# Reviewing a nanobody against a TfoX/Sxy family protein

A surface that mixes greasy and acidic side chains asks two things of a binder: to cover the nonpolar groups, and to leave each nearby carboxylate with water or a polar partner. The target here, a TfoX/Sxy family protein from Chloroflexota (possibly one domain of it), presented such a surface across its helices and loops. All structures and binding outcomes below were computed, and none was measured.

Target sequence: MRGDLVKLRNIGAKSAAKLADIGVTSSSQLAEMGAVEAYRRLRSQRDVNIAMLWALQGALLDLPWYDLPPDIKQALLDELAEQPSAPDAQF

The starting binder was a 113-residue nanobody: DVQLQASGGGSVQAGGSLRLSCVASQNIFRRYDGGWYRQVPGSQRERVALIFNRRTSYAGSVEGRFTISRDNAKNSIYLQMNNLKPEDSAVYYCRAYYGKSYWGQGTQVTVSS

Numbering runs sequentially along each chain and follows no antibody scheme. Each step made two replacements in the parent sequence, meaning the best design up to that point. The starting nanobody had no reliably predicted position on the target.

## Step 1: F52Q and S57Y

F52Q made an aromatic CDR2 position polar, while S57Y put a large ring in place of a small hydroxyl. Neither original residue had assignable contacts. Binding by the variant was predicted to trail that of the parent sequence. Its placement also remained uncertain, leaving no structural explanation, and the pair was dropped.

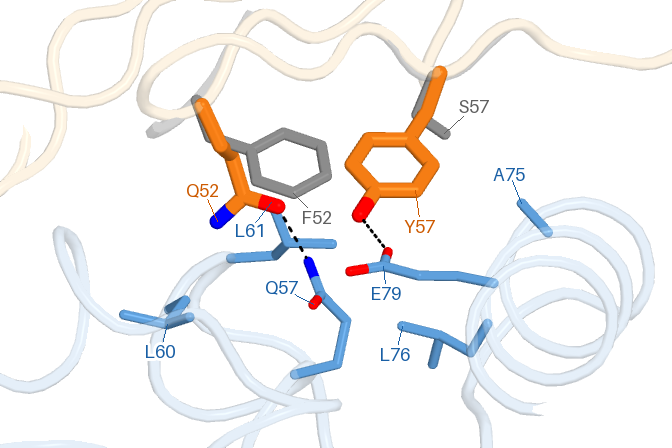
F52Q and S57Y near target Q57, L60, L61 and E79, with the old binder laid onto the new pose; old side chains are gray, new ones orange and target residues blue. Throughout, dashed lines are the polar contacts of just the one model drawn; only those that persist from model to model count as bonds in the text.

## Step 2: R55G and S57E

R55G removed a positive charge from CDR2 and S57E added a negative one, both at positions with no known partners. Our model estimated that the pair diminished binding, and it was discarded. No dependable pose emerged, although a more negative loop might be a poor match for an acidic surface.

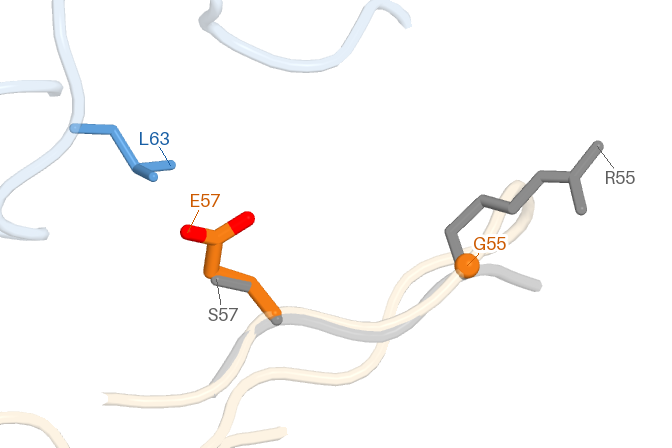
R55G and S57E near target L63, with the old binder laid onto the new pose.

## Step 3: S57Y and Y98V

S57Y returned alongside Y98V, which put a small branched side chain in CDR3. The old residues' contacts were still undefined. The modeling suggested looser binding than for the parent sequence, which was retained. Both variants carrying binder Y57 had now fallen behind, but neither isolated it or gave a trustworthy pose.

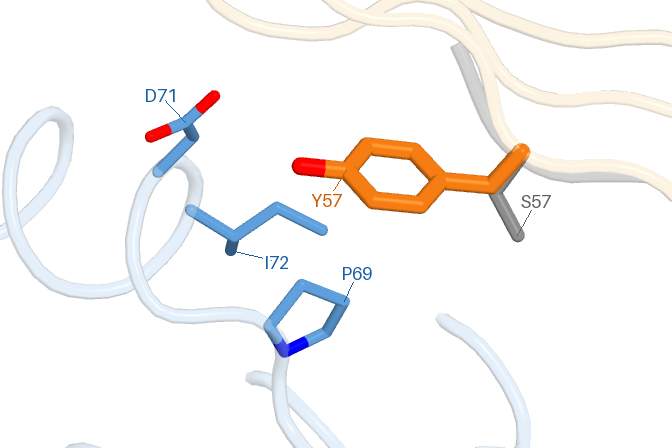
S57Y near target P69, D71 and I72, with the old binder laid onto the new pose.

## Step 4: T56V and S57G

T56V and S57G removed neighboring hydroxyls from CDR2, neither with an established partner. The resulting binder was a predicted hit comparable to the parent sequence. It still lacked a settled position, so little could be learned about either hydroxyl, and the replacements were not kept.

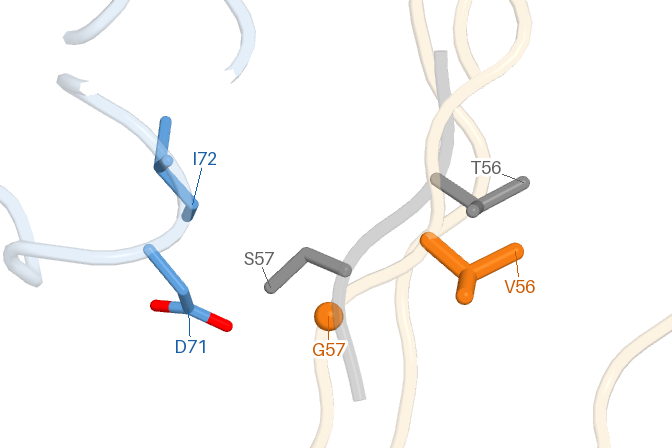
T56V and S57G with target D71 and I72.

## Step 5: D33Y and T56I

D33Y traded a CDR1 carboxylate for an aromatic ring, and T56I made CDR2 greasier. Neither old side chain could be placed against the target. With both replacements, the binder was expected to bind about as well as before. The extra nonpolar surface produced no reliable pose, and the parent sequence stood.

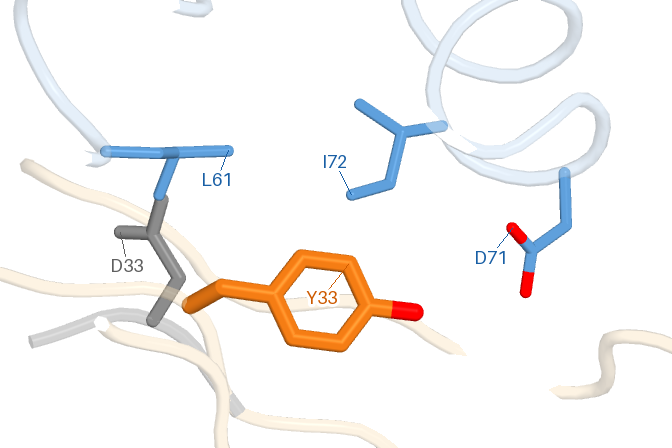
D33Y near target L61, D71 and I72, with the old binder laid onto the new pose.

## Step 6: F52L and K100L

Leucine replaced both F52 in CDR2 and K100 in CDR3, whose contacts were unknown. Binding by this variant was predicted to far surpass that of the parent sequence, and it became the new parent.

A credible pose now appeared. Binder L52 packed against target L61 and I72, while binder L100 only grazed target D4, K7, L8 and S27. Leucine may have fitted between the two aliphatic side chains better than a rigid phenyl ring, although the gain belonged to the pair of replacements.

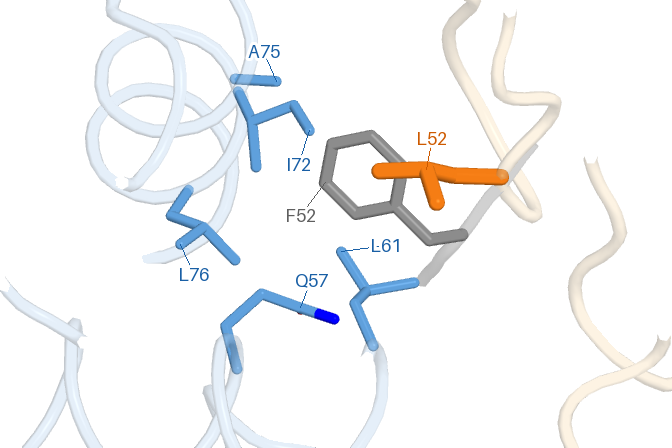
F52L with target Q57, L61, I72, A75 and L76.

## Step 7: Y58S and Y97F

Y58S shortened a CDR2 residue that brushed target D71. Y97F removed the hydroxyl from a CDR3 ring resting on target L61. Our model estimated that the pair weakened binding, so it was set aside.

Both new residues kept those contacts, but the pose shifted. Binder Y32, D33 and R47 gained contacts with target A31, Q57 and P69, respectively, while binder L52 lost its packing on target I72, as did binder R95 on target D62. Those losses may have outweighed the gains.

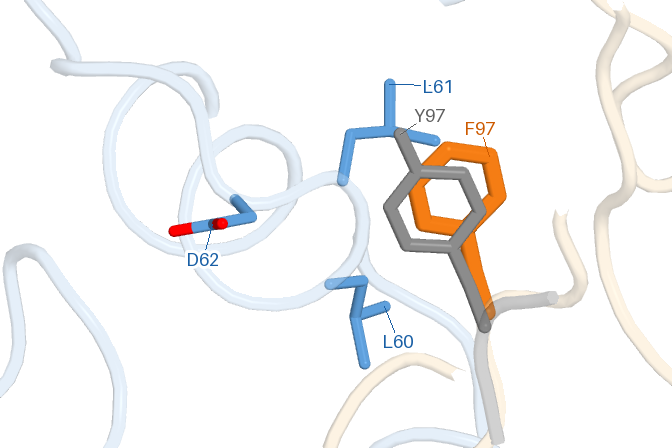
Y97F with target L60, L61 and D62.

## Step 8: R95F and Y97K

R95F removed a CDR3 arginine that packed against target D62 and formed a salt bridge with it. Y97K replaced the ring on target L61 with a charged chain. The modeling suggested much looser binding, and the parent sequence was kept.

The variant had no reliable pose. A likely reason was that both pairings became mismatched, with a nonpolar ring offered to a carboxylate and a charge offered to a leucine.

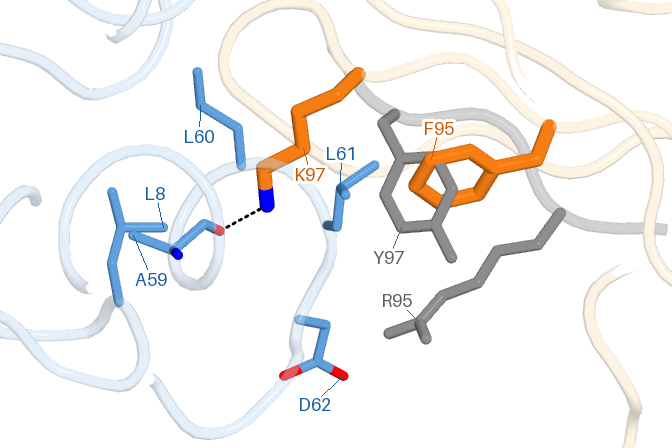
R95F and Y97K with target L8, A59, L60, L61 and D62.

## Step 9: R31L and Y98T

R31L changed a CDR1 arginine that had no consistent partner, and Y98T shrank a side chain lightly touching target S28, A31 and E32. This binder was a weaker predicted hit than the parent sequence and was not pursued.

Binder L31 found no steady partner either, and T98 skimmed target S27, S28 and A31. Binder Y32 gained packing on target A31, but binder R95 lost its packing on target D62. That loss, or the reduced positive charge, may have been responsible.

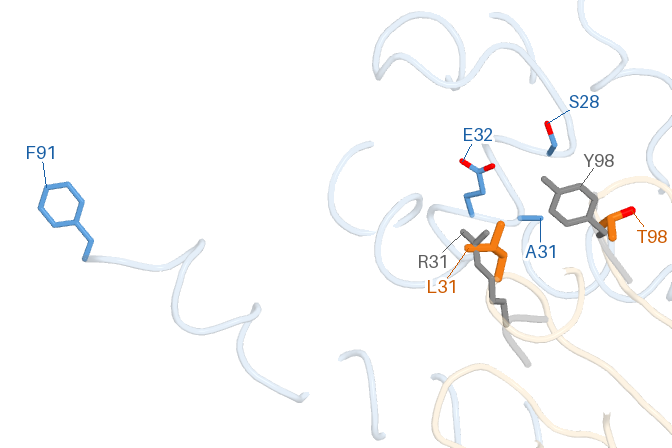
R31L and Y98T with target S28, A31, E32 and F91.

## Step 10: N53R and Y98R

Arginine replaced N53, which had no lasting contact from CDR2, and Y98, which grazed target S28, A31 and E32. With both in place, the binder was expected to bind better, and it became the parent sequence.

The new side chains made only glancing contacts, binder R53 with target M33 and G34, and binder R98 with target S27 and A31. The firmer gains lay elsewhere: binder R54 packed on target E79, and binder R55 packed on target D71 and hydrogen-bonded to its backbone. The benefit was perhaps indirect, through a reseated CDR2 or general attraction to the acidic surface.

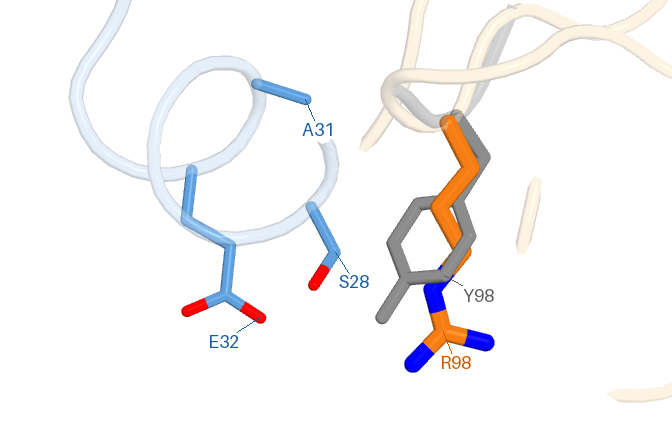
Y98R with target S28, A31 and E32.

## Step 11: L52P and Y97R

L52P altered the leucine packed on target I72, and Y97R altered the tyrosine packed on target L61. Binding by the variant was predicted to fall far below that of the parent sequence, which stayed in place.

No dependable pose remained. Proline restricts the backbone and has less reach than leucine, while arginine brings a charge to a nonpolar partner. Either could have undermined the hydrophobic contact.

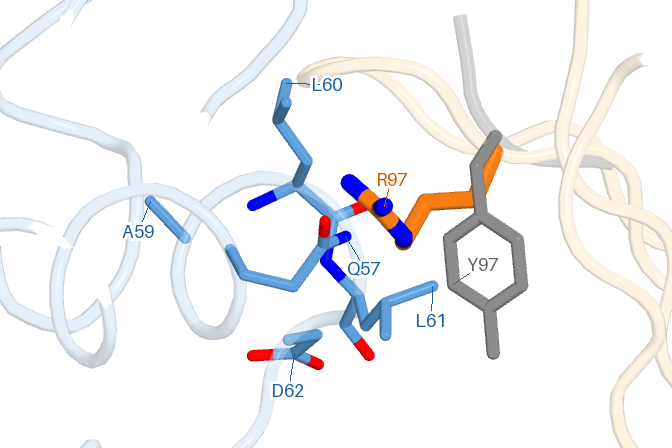
Y97R near target Q57, A59, L60, L61 and D62, with the variant laid onto the earlier design's pose.

## Step 12: Y32F and Y97Q

Y32F removed the hydroxyl from a CDR1 tyrosine that packed on target A31 and E32 and hydrogen-bonded to E32. Y97Q put an amide in place of the ring on target L61. Our model estimated a large loss of binding, and the pair was rejected.

The pose again became uncertain. Phenylalanine has no side-chain donor for a glutamate, and glutamine would cover a leucine poorly. Lysine, arginine and glutamine at binder position 97 had all accompanied a lost pose, whereas phenylalanine had not, suggesting a need for the ring, though none was tested alone.

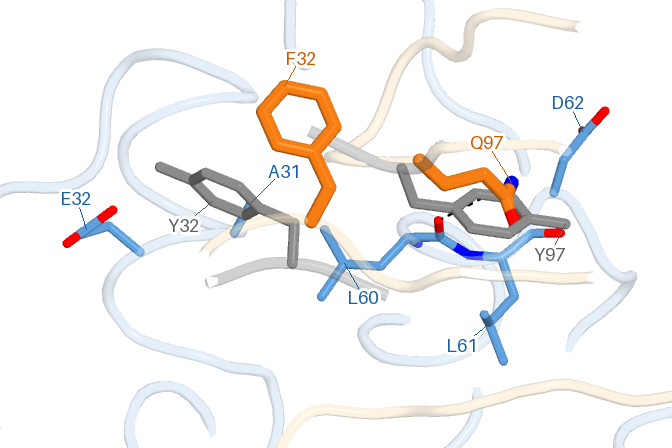
Y32F and Y97Q with target A31, E32, L60, L61 and D62.

## Step 13: R30K and R55A

R30K kept the charge at a CDR1 position with no steady contact. R55A truncated an arginine that packed on target D71 and A75 and hydrogen-bonded to the D71 backbone. The modeled complex suggested tighter binding, and the variant became the parent sequence.

Binder K30 remained unengaged, while A55 packed on target I72. Binder R54 gained a salt bridge with target E79, and binder R47 packed on target L63. Binder S57 exchanged its hydrogen bond to target D71 for packing on target P69. The smaller side chain at 55 may have let CDR2 settle more favorably, though R30K could also have contributed.

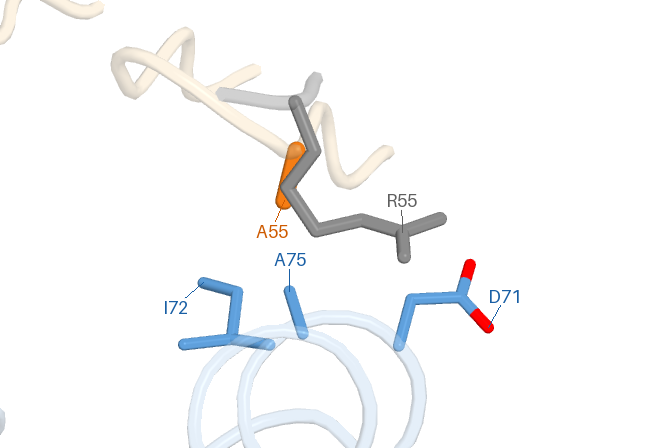
R55A with target D71, I72 and A75.

## Step 14: G99N and L100I

G99N added a side chain where CDR3 lightly touched target L8, S27, S28, A31, A59 and L60. L100I moved the side-chain branch closer to a backbone that hydrogen-bonded to target S27. The binder was a far weaker predicted hit than the parent sequence and was discarded.

Binder N99 hydrogen-bonded to target S28, but I100 had no steady contact. Despite new contacts from binder D33 and S57, packing was lost between binder A55 and target I72, and between binder R95 and target D62. Crowding or stiffening this turn may have disturbed the wider interface.

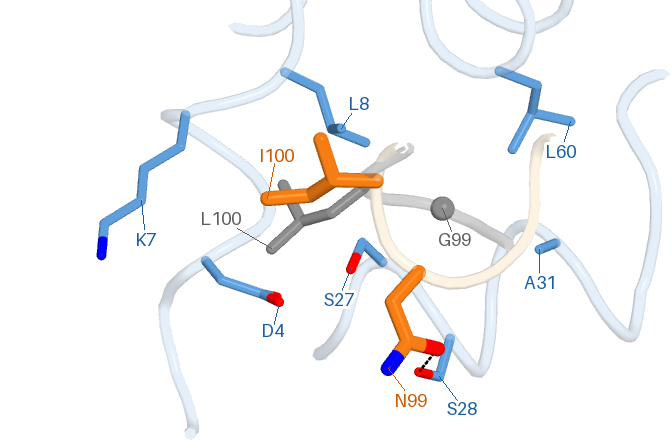
G99N and L100I with target D4, K7, L8, S27, S28, A31 and L60.

## Step 15: R98Y and L100G

R98Y restored tyrosine where arginine brushed target S27 and A31. L100G removed the side chain of the residue whose backbone bonded to target S27. With this pair, the binder was expected to bind much worse, so the parent sequence was retained.

Binder Y98 made no consistent contact, and G100 only grazed target S27, which now bonded to the backbone of binder G99. Binder D33 gained packing on target L61, but A55 and R95 lost theirs as in step 14. A more flexible, less positive CDR3 may have seated differently.

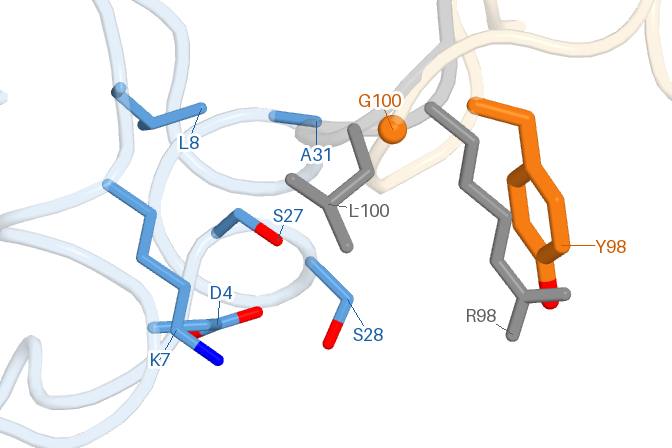
R98Y and L100G with target D4, K7, L8, S27, S28 and A31.

## Step 16: R98N and L100Y

R98N neutralized the arginine beside target S27 and A31, while L100Y enlarged the residue bonded through its backbone to S27. Binding by the variant was predicted to lag far behind that of the parent sequence, and it was dropped.

Binder N98 skimmed target S27, S28 and A31, and Y100 hydrogen-bonded to target D4 instead of S27. Binder A55 gave up its packing on target I72 as binder L50 gained some, and binder S57 bonded to target D71 again. These new contacts apparently could not offset the lost backbone bond or charge.

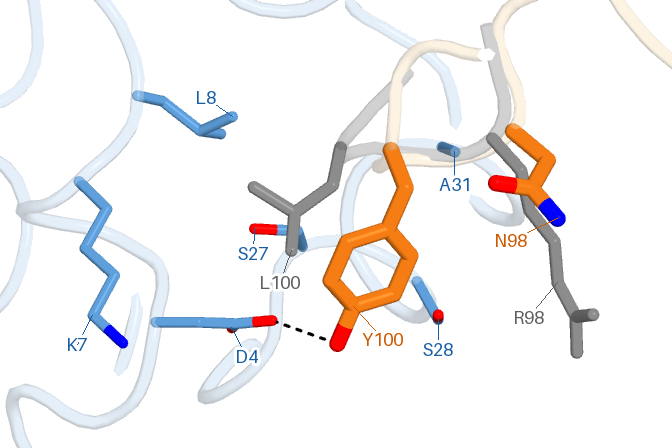
R98N and L100Y with target D4, K7, L8, S27, S28 and A31.

## Step 17: A55L and L100F

A55L enlarged the alanine on target I72, and L100F put a ring on the residue whose backbone bonded to target S27. Our model estimated that the pair diminished binding, and it was not adopted.

Both side chains touched more of the target: binder L55 packed on D71, I72 and A75, and binder F100 on D4, K7, L8 and S27. However, the backbone bond disappeared, as did the packing of binder R47 on target L63. Binder S57 left target P69 and bonded to D71. The added bulk probably gained local contact at the expense of overall fit.

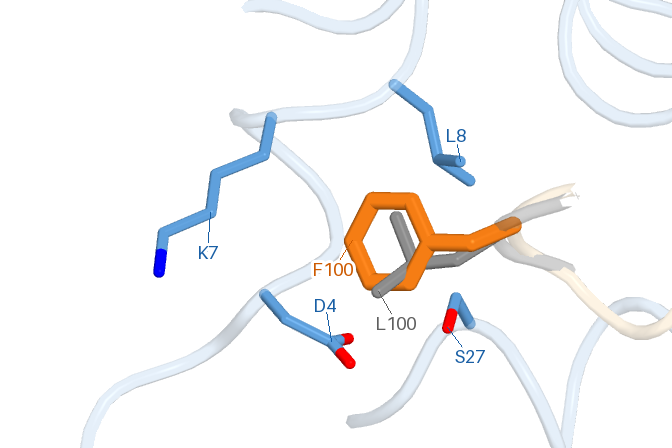
L100F with target D4, K7, L8 and S27.

## The resulting design

The best design came from step 13 and carried R30K, F52L, N53R, R55A, Y98R and K100L. It had a confidently modeled interface and was predicted to bind far better than the starting nanobody.

Final sequence: DVQLQASGGGSVQAGGSLRLSCVASQNIFKRYDGGWYRQVPGSQRERVALILRRATSYAGSVEGRFTISRDNAKNSIYLQMNNLKPEDSAVYYCRAYRGLSYWGQGTQVTVSS

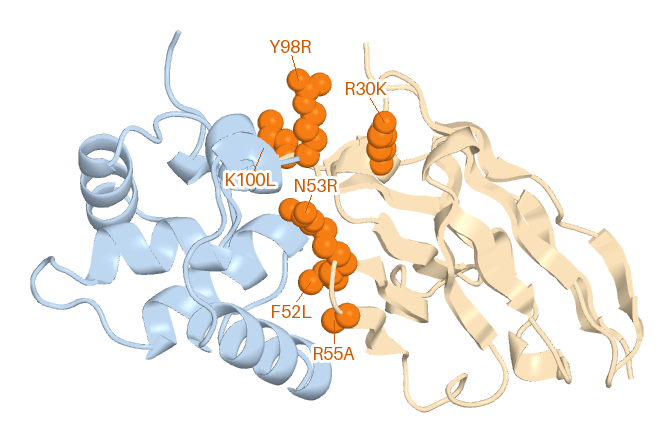
The whole final complex, with the target pale blue, the binder pale orange and side chains that differ from the start shown as orange spheres.

## What this target wants

The predictions favored nonpolar cover for target L61 and I72, supplied by leucine at binder position 52, tyrosine at 97 and a small alanine at 55. Binder S57 extended this patch over target P69 and I72, and framework R47 lay against target L63.

Around that patch, they favored positive charges and hydrogen-bond donors facing the target's acids. Binder R95 paired with target D62, binder R54 with target E79 and E82, and binder R31 with target E32. Binder Y32 also hydrogen-bonded to E32 while packing on target A31. In CDR3, the preferred stretch was R98, G99 and L100, with the L100 backbone bonded to target S27, a bond that no further replacement at 100 preserved.

Because replacements came in pairs, the individual warnings are inferences. The predictions disfavored variants with polar or charged replacements for binder Y97, proline at 52, loss of R95 or the Y32 hydroxyl, or added bulk at 55, 99 or 100. Extra local contacts did not raise predicted binding when established ones were lost elsewhere.